# Substitutions in a nanobody against a Mesoplasma florum TIR domain-containing protein

Target: MAKNIFISYVHKMNEIDKNKLSNILKLLEYNDCSVKKGEIKEKINDKKIFKEIKINYLSKADITIVLLDQHTMHRKHVDWEIKHSLKLLKKEKLEKIIFLFLKDYSNNNLFSEENCGKRISRIFNNNLASFDYFDNVIKDNKLIDILIKYSFNQNSKNFKGVMYKKLKQNLDCKICEKIN

Starting nanobody, numbered sequentially: QVQLVESGGGSVQAGGSLRLSCAASGRTVSDYAMAWFRQAPGKERENVAVILRIGDQTYYAESVKGRFTISRDNAKNTVYLQMNSLKPEDTAVYYCAAAEKDSSALFYPRQYDYWGQGTQVTVSS

Structure prediction before any mutation:
């Protein structure tokens, strides 16, 4: 059976990157079970949207891949998807969370709260996820297969400090405001 | 550009220990994720151990966990592999490697930008 991959990303900013990854996953015989553009009615409220995402998309996932840049943790729906993926990971209903960095960040501070936000920084500090760079996956498509099957981050299962309350609204950011 | 030179290989009886050294020049080892790989005759090169740039986090192949230890000494610009409780199946040429970026897939040789020439380790029954 092909593994189901849920891709979490900022829809208004990273759709092109998500589509590139989805095509690679399809060629490697993985199933992209992510929300496609237009699959969820945009007129329903956020709570109903997320309930649909949890029930019809995240519940089916074997792996969550997050496309990560400096704005990712500004977006409430991405935060909600990550937190729910942590819940599924804790319950052993999700195999792995993988972060793909969309940009190069400063050396030695890759996992800082400044670069990736509080929740994601704590995820990395607790060894709850694997990571690599998006550009590396594009240059060598086998890399995502390797990350899914063989990446280092096997099992710390230390969820201390990562399950705190999800965002109720998008965080303030001049670049994020331009896409709202 | 970093140059890497391995040393410390040799022959040892099963159950014995060896310490491999990877001396770096041109650049400091603290700028890289560092790893040891090994290649036995007729087999593909495989990762043995990794030490990440970030936080000096370490990872090991399952076959060597508890027996091998990778470490970094920035003052000597050197990476070590301490190999204890050696088994005949540890016989291989051991290579030091450096990668410019940390990742969770650093057991994959194509992630490494720089390689040493290798040192032979032979473990007798």
């Amino acid at each position: 059976m092909a593994k189901n991959i849920f891709i979490s990303y900022v829809h208004k900013m990273n759709e092109i990157d998500k589509n590139k990854l989805s095509n690679i996953l399809k060629l490697l015989e993985y199933n992209d079970c992510s929300v496609k553009k237009g699959e969820i009615k945009e007129k329903i409220n956020d709570k109903k949207i997320f309930k649909e995402i949890k029930i019809n998309y995240l519940s089916k996932a074997d792996i969550t891949i997050v496309l990560l840049d400096q704005h990712t943790m500004h977006r409430k729906h991405v935060d909600w998807e990550i937190k729910h993926s942590l819940k599924l990971l804790k319950k052993e209903k999700l195999e792995k969370i993988i972060f793909l960095f969309l940009k190069d960040y400063s050396n030695n501070n890759l996992f800082s709260e400044e670069n990736c936000g509080k929740r994601i920084s704590r995820i990395f500090n607790n060894n709850l996820a694997s990571f690599d760079y998006f550009d590396n996956v594009i240059k060598d498509n086998k890399l995502i297969d390797i990350l899914i099957k063989y990446s280092f981050n096997q099992n710390s299962k230390n969820f201390k400090g990562v399950m705190y309350k999800k965002l109720k609204q998008n965080l303030d950011c001049k670049i994020c405001e331009k896409i709202n | 550009q970093v140059q890497l030179v391995e040393s410390g290989g040799g022959s040892v009886q099963a159950g014995g220990s060896l310490r491999l050294s990877c001396a770096a020049s041109g650049r400091t080892v603290s700028d890289y994720a560092m790893a040891w790989f090994r290649q036995a005759p007729g087999k593909e090169r495989e990762n043995v151990a990794v030490i990440l740039r970030i936080g000096d986090q370490t990872y090991y192949a399952e076959s060597v966990k508890g027996r091998f230890t990778i470490s970094r000494d920035n003052a000597k610009n050197t990476v070590y592999l301490q190999m204890n409780s050696l088994k005949p199946e540890d016989t291989a040429v051991y290579y030091c490697a450096a990668a410019e970026k940390d990742s969770s897939a650093l057991f994959y040789p194509r992630q490494y930008d720089y390689w040493g020439q290798g040192t032979q380790v032979t473990v007798s029954s």

All structures and binding effects here are predictions from modelled interfaces, not measurements.

## Ala105Ser + Phe107Met

Q: In the binder's CDR3, Ala105 touches target Leu147, and Phe107 touches target Ile146, Tyr150 and Phe152. Is this pair harmful or helpful?

A: Helpful, by prediction, and it becomes the working design. Ser105 keeps Leu147 and hydrogen-bonds to target Asp132, while binder Ser103 and Gln111 stop doing so. Met107 retains only Phe152. The new hydroxyl may suit the acid, but neither substitution is tested alone.

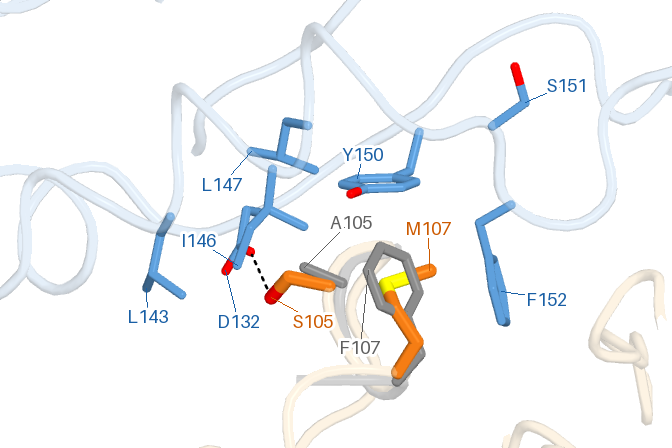
Ala105Ser + Phe107Met near target Asp132, Leu147 and Phe152, with old side chains gray, new ones orange and target residues blue. In every panel, a dashed line is a polar contact in that particular model; a bond that most other predictions lack is treated as absent in the text.

## Asp102Val + Ser105Lys

Q: In CDR3, Asp102 rests on target Phe131, and Ser105 bonds to target Asp132. Do these substitutions damage the interface?

A: Yes, predicted binding suffers badly. No reliable pose emerges; lysine may be too long for serine's place, or valine may disturb the loop.

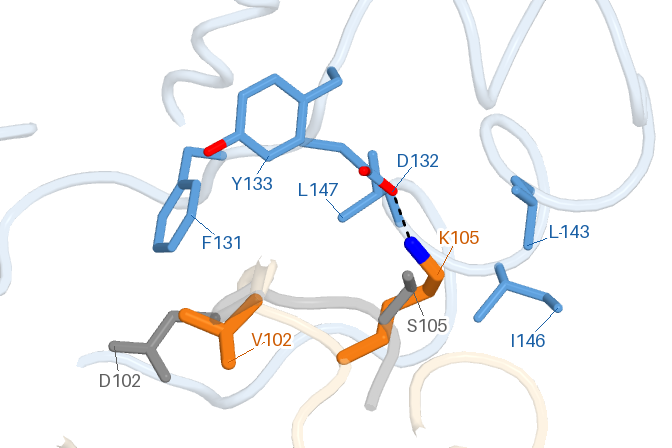
Asp102Val + Ser105Lys near target Phe131, Asp132 and Leu147.

## Tyr59Leu + Tyr108Arg

Q: CDR2's Tyr59 touches target Phe152; CDR3's Tyr108 touches target Asp140, Lys142, Leu143 and Ile146. State whether this pair is favourable or unfavourable.

A: Strongly unfavourable, as modelled. Leu59 keeps Phe152, and Arg108 forms a salt bridge with Asp140. Losing the ring at 59, or adding positive charge near Lys142, may outweigh that bridge.

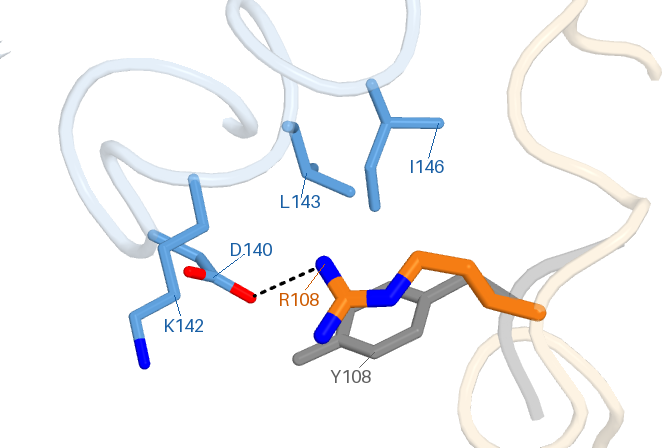
Tyr108Arg beside target Asp140, Lys142, Leu143 and Ile146.

## Arg53Met + Ser103Lys

Q: CDR2's Arg53 grazes target Asn107, and CDR3's Ser103 lies against target Asp132. Any binding penalty from these substitutions?

A: Yes, a large predicted penalty. The binder has no dependable pose. Lysine complements the acid's charge but may fit poorly here.

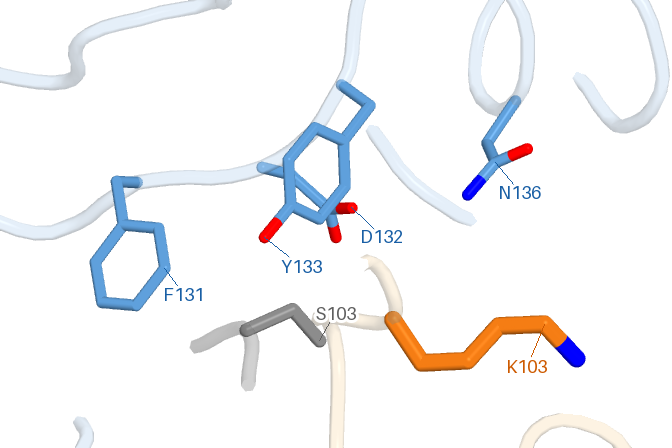
Ser103Lys, overlaid on the earlier design's pose, near target Asp132 and Tyr133.

## Ser103Asp

Q: Ser103 sits against target Asp132. Say what aspartate here does to the interaction.

A: It loosens the predicted interaction greatly, leaving the pose uncertain. The two acids may repel, though this position may be particular about shape as well as charge.

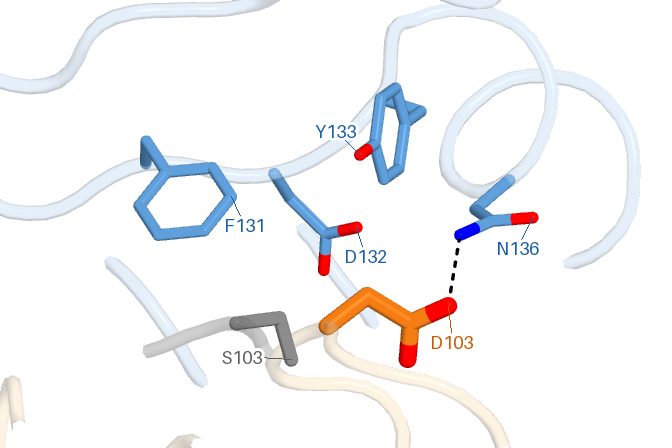
Ser103Asp beside target Phe131, Asp132 and Tyr133.

## Ile54Trp + Ser104Leu

Q: CDR2's Ile54 touches target Leu110 and Phe111. CDR3's Ser104 hydrogen-bonds to target Phe131's backbone and touches target Ser130 and Phe152. Is this pair harmful or helpful?

A: Very harmful, the prediction suggests. No convincing pose forms. Both substitutions add bulk, and leucine lacks the hydroxyl that bonds to the target strand.

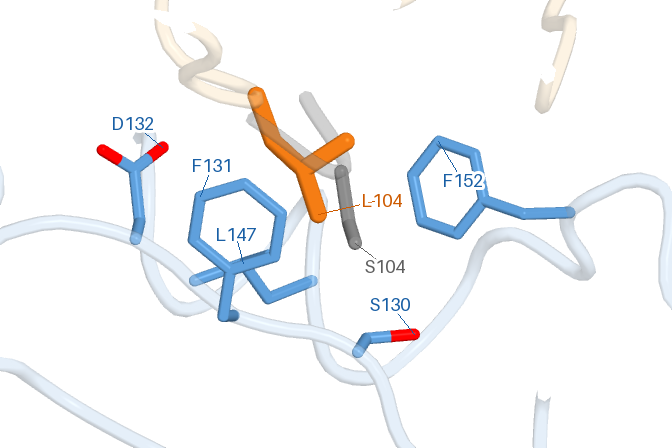
Ser104Leu near target Ser130, Phe131 and Phe152.

## Gln57Arg + Ser103Tyr

Q: CDR2's Gln57 hydrogen-bonds to target Asn127, while Ser103 touches target Asp132. Do these substitutions damage the interface?

A: Yes, predicted binding suffers. Arg57 bonds to target Phe124's backbone and Tyr103 reaches target Tyr133, but binder Val50 and Leu52 leave target Phe152. The added bulk may shift the binder.

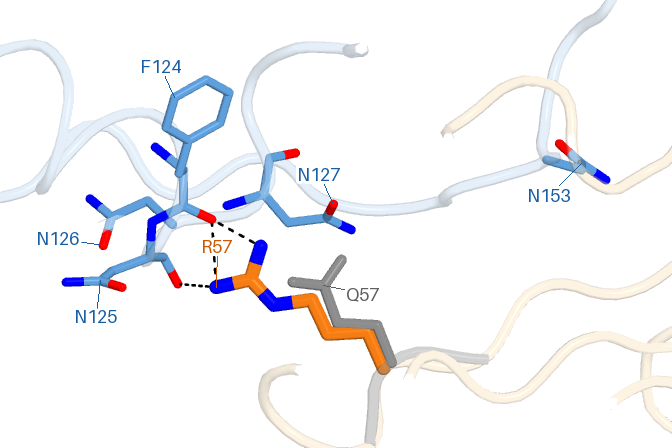
Gln57Arg near target Phe124 and Asn127.

## Arg53Pro + Ser103Ala

Q: Arg53 brushes target Asn107, and Ser103 meets target Asp132. State whether this pair is favourable or unfavourable.

A: Strongly unfavourable, by prediction. Both contacts persist, so they explain little. Proline may strain CDR2, or serine's hydroxyl may help shape CDR3.

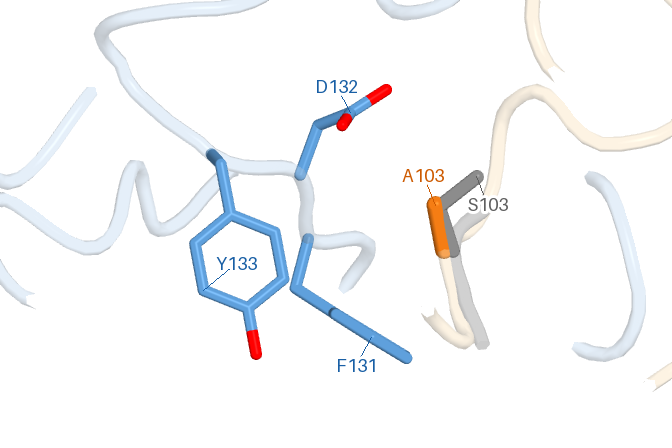
Ser103Ala beside target Phe131, Asp132 and Tyr133.

## Ser104Gly + Met107Phe

Q: Ser104 bonds to target Phe131 through both backbone and side chain; Met107 touches target Phe152. Any binding penalty from these substitutions?

A: Yes, a heavy computed penalty. Gly104 keeps only the bond between backbones, and the restored Phe107 trades Phe152 for target Ile146 and Tyr150. Losing serine's hydroxyl and packing plausibly loosens the loop.

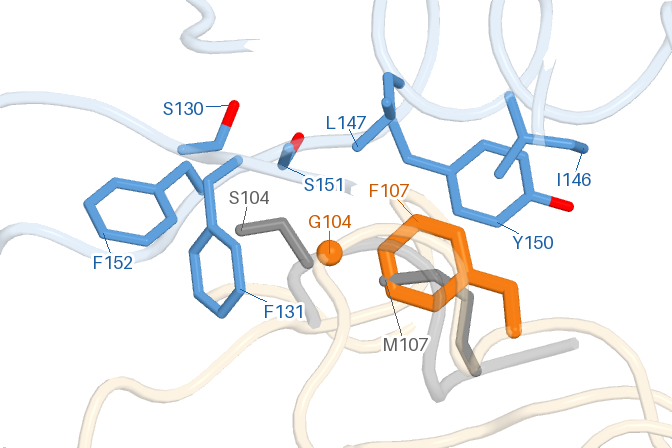
Ser104Gly + Met107Phe near target Phe131, Ile146, Tyr150 and Phe152.

## Ser103Tyr + Arg110Glu

Q: Ser103 touches target Asp132, and CDR3's Arg110 forms a salt bridge with target Asp140. Say what this pair does to the interaction.

A: It loosens the modelled interaction greatly. Tyr103 spreads over target Phe131, Asp132 and Tyr133, but Glu110 finds no lasting partner. Reversing the charge opposite Asp140 probably contributes.

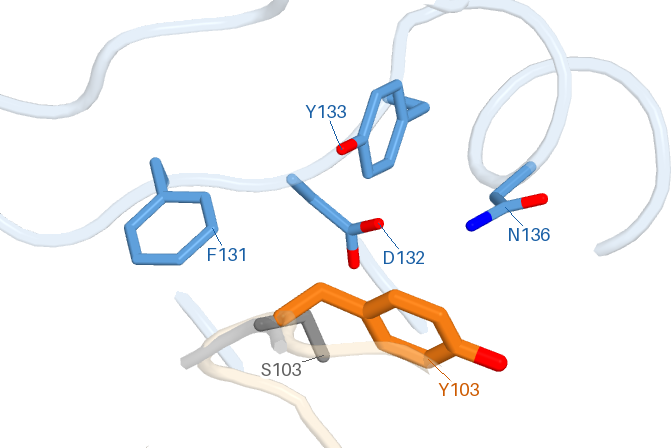
Ser103Tyr against target Phe131, Asp132 and Tyr133.

## Tyr59Gly + Asp102Asn

Q: Tyr59 rests on target Phe152, and Asp102 on target Phe131. Is this pair harmful or helpful?

A: Harmful, by prediction. Asn102 keeps its contact, while Gly59 hardly reaches Phe152. Lost aromatic packing is a plausible cost, despite a new backbone bond from binder Thr58 to target Asn153.

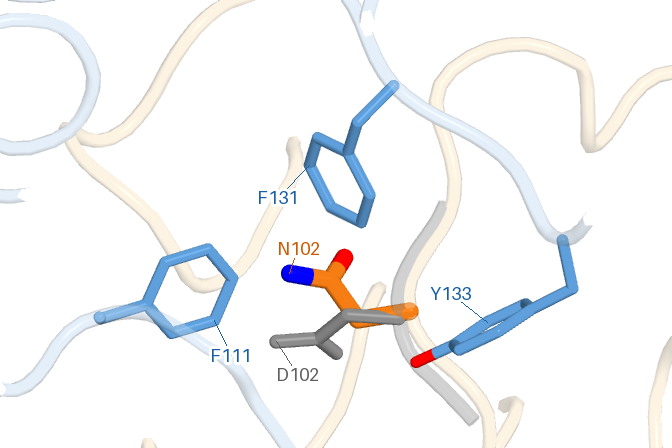
Asp102Asn near target Phe111, Phe131 and Tyr133.

## Gln57Arg

Q: Gln57 hydrogen-bonds to target Asn127. Does arginine alone here damage the interface?

A: No, predicted binding benefits, and this becomes the working design. Arg57 keeps that bond, adds one to target Phe124's backbone and touches target Phe111. Its length and multiple hydrogen-bond donors likely let it span these sites, which points to Ser103Tyr as the liability in their earlier pairing.

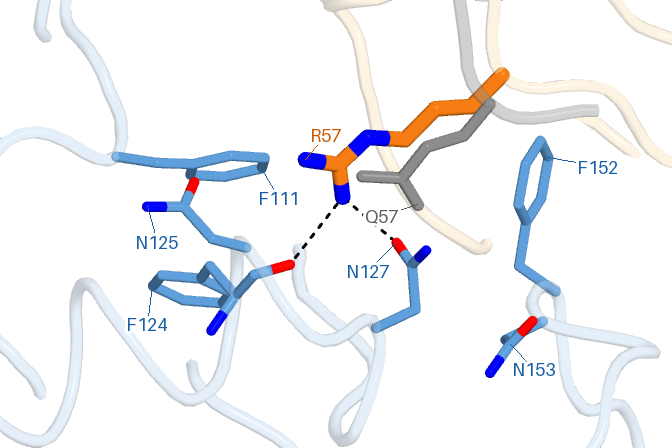
Gln57Arg among target Phe111, Phe124 and Asn127.

## Leu52Tyr + Gln111Asn

Q: CDR2's Leu52 touches target Phe152, and CDR3's Gln111 touches target Leu143. State whether this pair is favourable or unfavourable.

A: Strongly unfavourable, as computed. Tyr52 keeps Phe152, but Asn111 only skims Leu143 and target Asp132. Asparagine may be too short, or tyrosine the wrong shape.

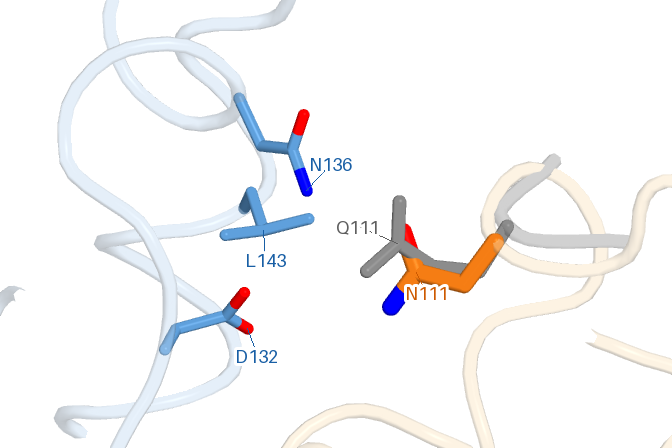
Gln111Asn near target Asp132 and Leu143.

## Leu52Ile

Q: Leu52 lies against target Phe152. Any binding penalty from isoleucine?

A: Yes, a predicted penalty. Ile52 touches both Phe152 and target Phe131, but binder Tyr59, Tyr108 and Gln111 each lose a contact. Branching nearer the backbone may alter how the binder sits.

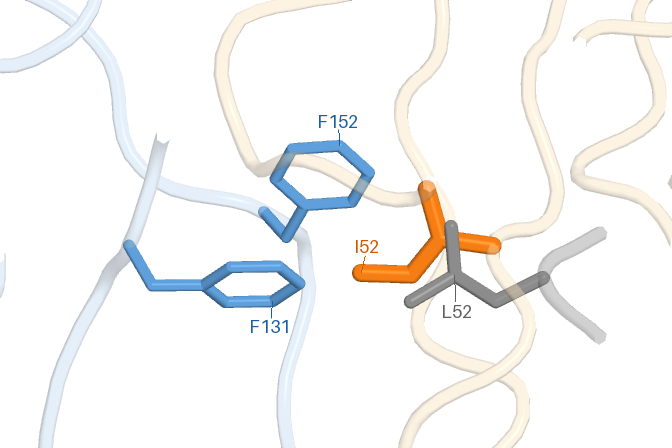
Leu52Ile beside target Phe131 and Phe152.

## Ser104Leu

Q: Ser104 touches target Ser130 and bonds to target Phe131's backbone. Say what leucine alone does to the interaction.

A: It loosens the predicted interaction greatly, and no trustworthy pose remains. This site apparently needs a small side chain that can hydrogen-bond.

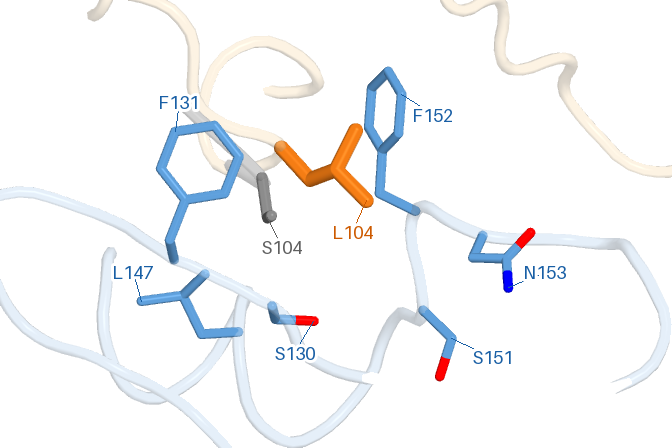
Ser104Leu, overlaid on the earlier design's pose, near target Ser130, Phe131 and Phe152.

## Lys101Asn + Ser104Phe

Q: CDR3's Lys101 forms a salt bridge with target Asp104 and touches target Tyr133; binder Ser104 bonds to target Phe131. Is this pair harmful or helpful?

A: Very harmful, by prediction. The pose is again unresolved. Asparagine cannot form the salt bridge, and phenylalanine likely shares leucine's problems.

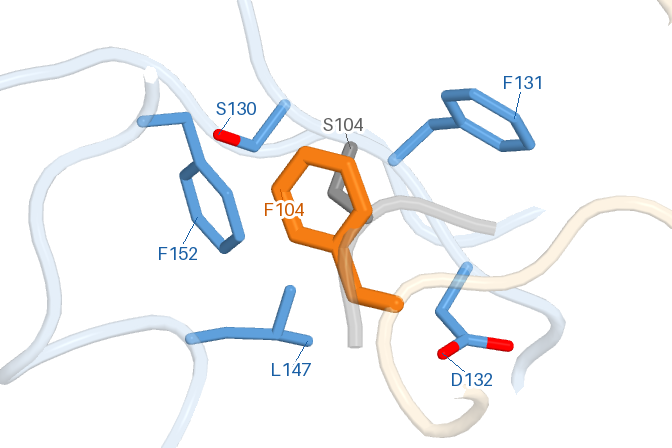
Ser104Phe near target Ser130, Phe131 and Phe152.

## Arg53Val + Tyr108Gln

Q: Arg53 now hydrogen-bonds to target Asn108. Tyr108 bonds to target Asp140 and touches target Lys142, Leu143 and Ile146. Do these substitutions damage the interface?

A: No, predicted binding benefits, and both join the working design. Val53 packs against target Asn107, while Gln108 keeps only Ile146. Binder Ile54 and Arg57 gain packing on target Phe124, and binder Asp102's backbone bonds to Asn107. Smaller side chains may let the loops settle, though credit cannot be divided.

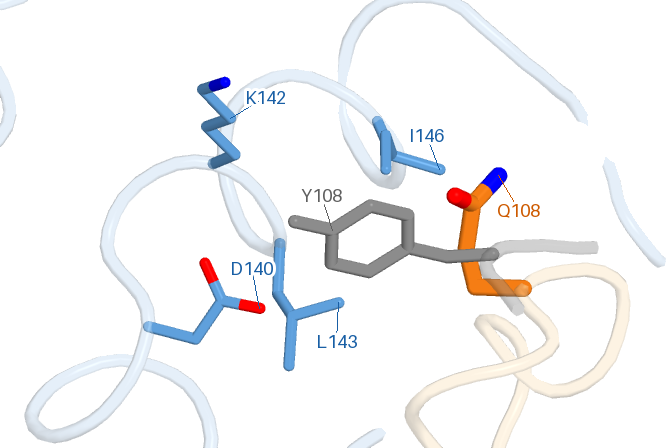
Tyr108Gln near target Asp140, Leu143 and Ile146.

## Ser103Arg + Arg110Phe

Q: Ser103 touches target Asp132, and Arg110 pairs with target Asp140. State whether this pair is favourable or unfavourable.

A: Strongly unfavourable, as modelled. Arg103 gains a salt bridge with Asp132, while Phe110 gives up the Asp140 bridge and touches target Ile146. That loss, a poor fit at 103, or both may be responsible.

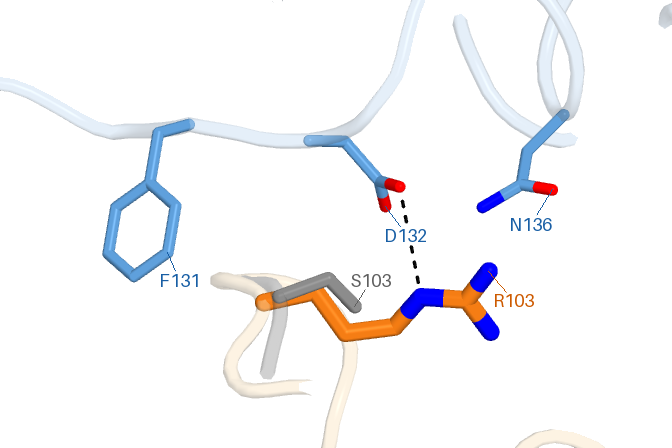
Ser103Arg beside target Phe131, Asp132 and Asn136.

## The final design

The best design carries Arg53Val + Gln57Arg + Ala105Ser + Phe107Met + Tyr108Gln and is predicted to bind far better than the start.

Its sequence: QVQLVESGGGSVQAGGSLRLSCAASGRTVSDYAMAWFRQAPGKERENVAVILVIGDRTYYAESVKGRFTISRDNAKNTVYLQMNSLKPEDTAVYYCAAAEKDSSSLMQPRQYDYWGQGTQVTVSS

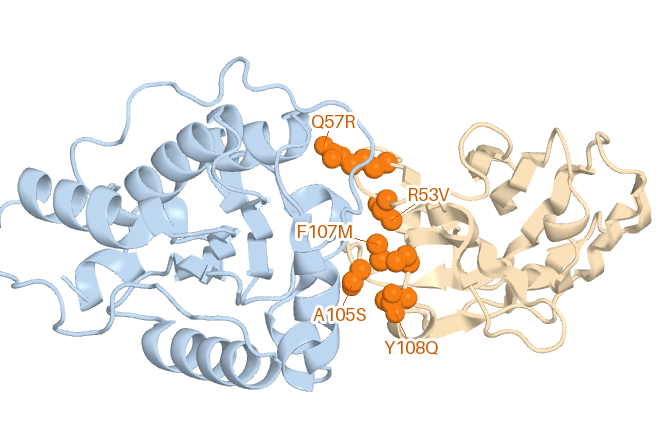
The final complex, with the target pale blue, the binder pale orange and side chains that differ from the start as orange spheres.

## What this target wants

The predictions favour small, polar CDR3 residues along the target's strand: Ser103 against Asp132, Ser104 bonded to Phe131's backbone and Ser105 bonded to Asp132. Every design replacing one of these serines fares worse, most clearly shown by the lone substitutions Ser103Asp and Ser104Leu.

They also favour hydrophobic and aromatic cover for target Phe152 from binder Val50, Leu52, Tyr59 and Met107, with a long hydrogen-bond donor, Arg57, reaching target Phe124 and Asn127. Binder Lys101 and Arg110 supply positive charge to target Asp104 and Asp140, though neither is tested alone. Smaller residues at binder 53 and 108, valine and glutamine, work well together.

The predictions argue against bulk or charge at binder 103 to 105, isoleucine at 52, and giving up either salt bridge. An extra contact does not by itself make a better design.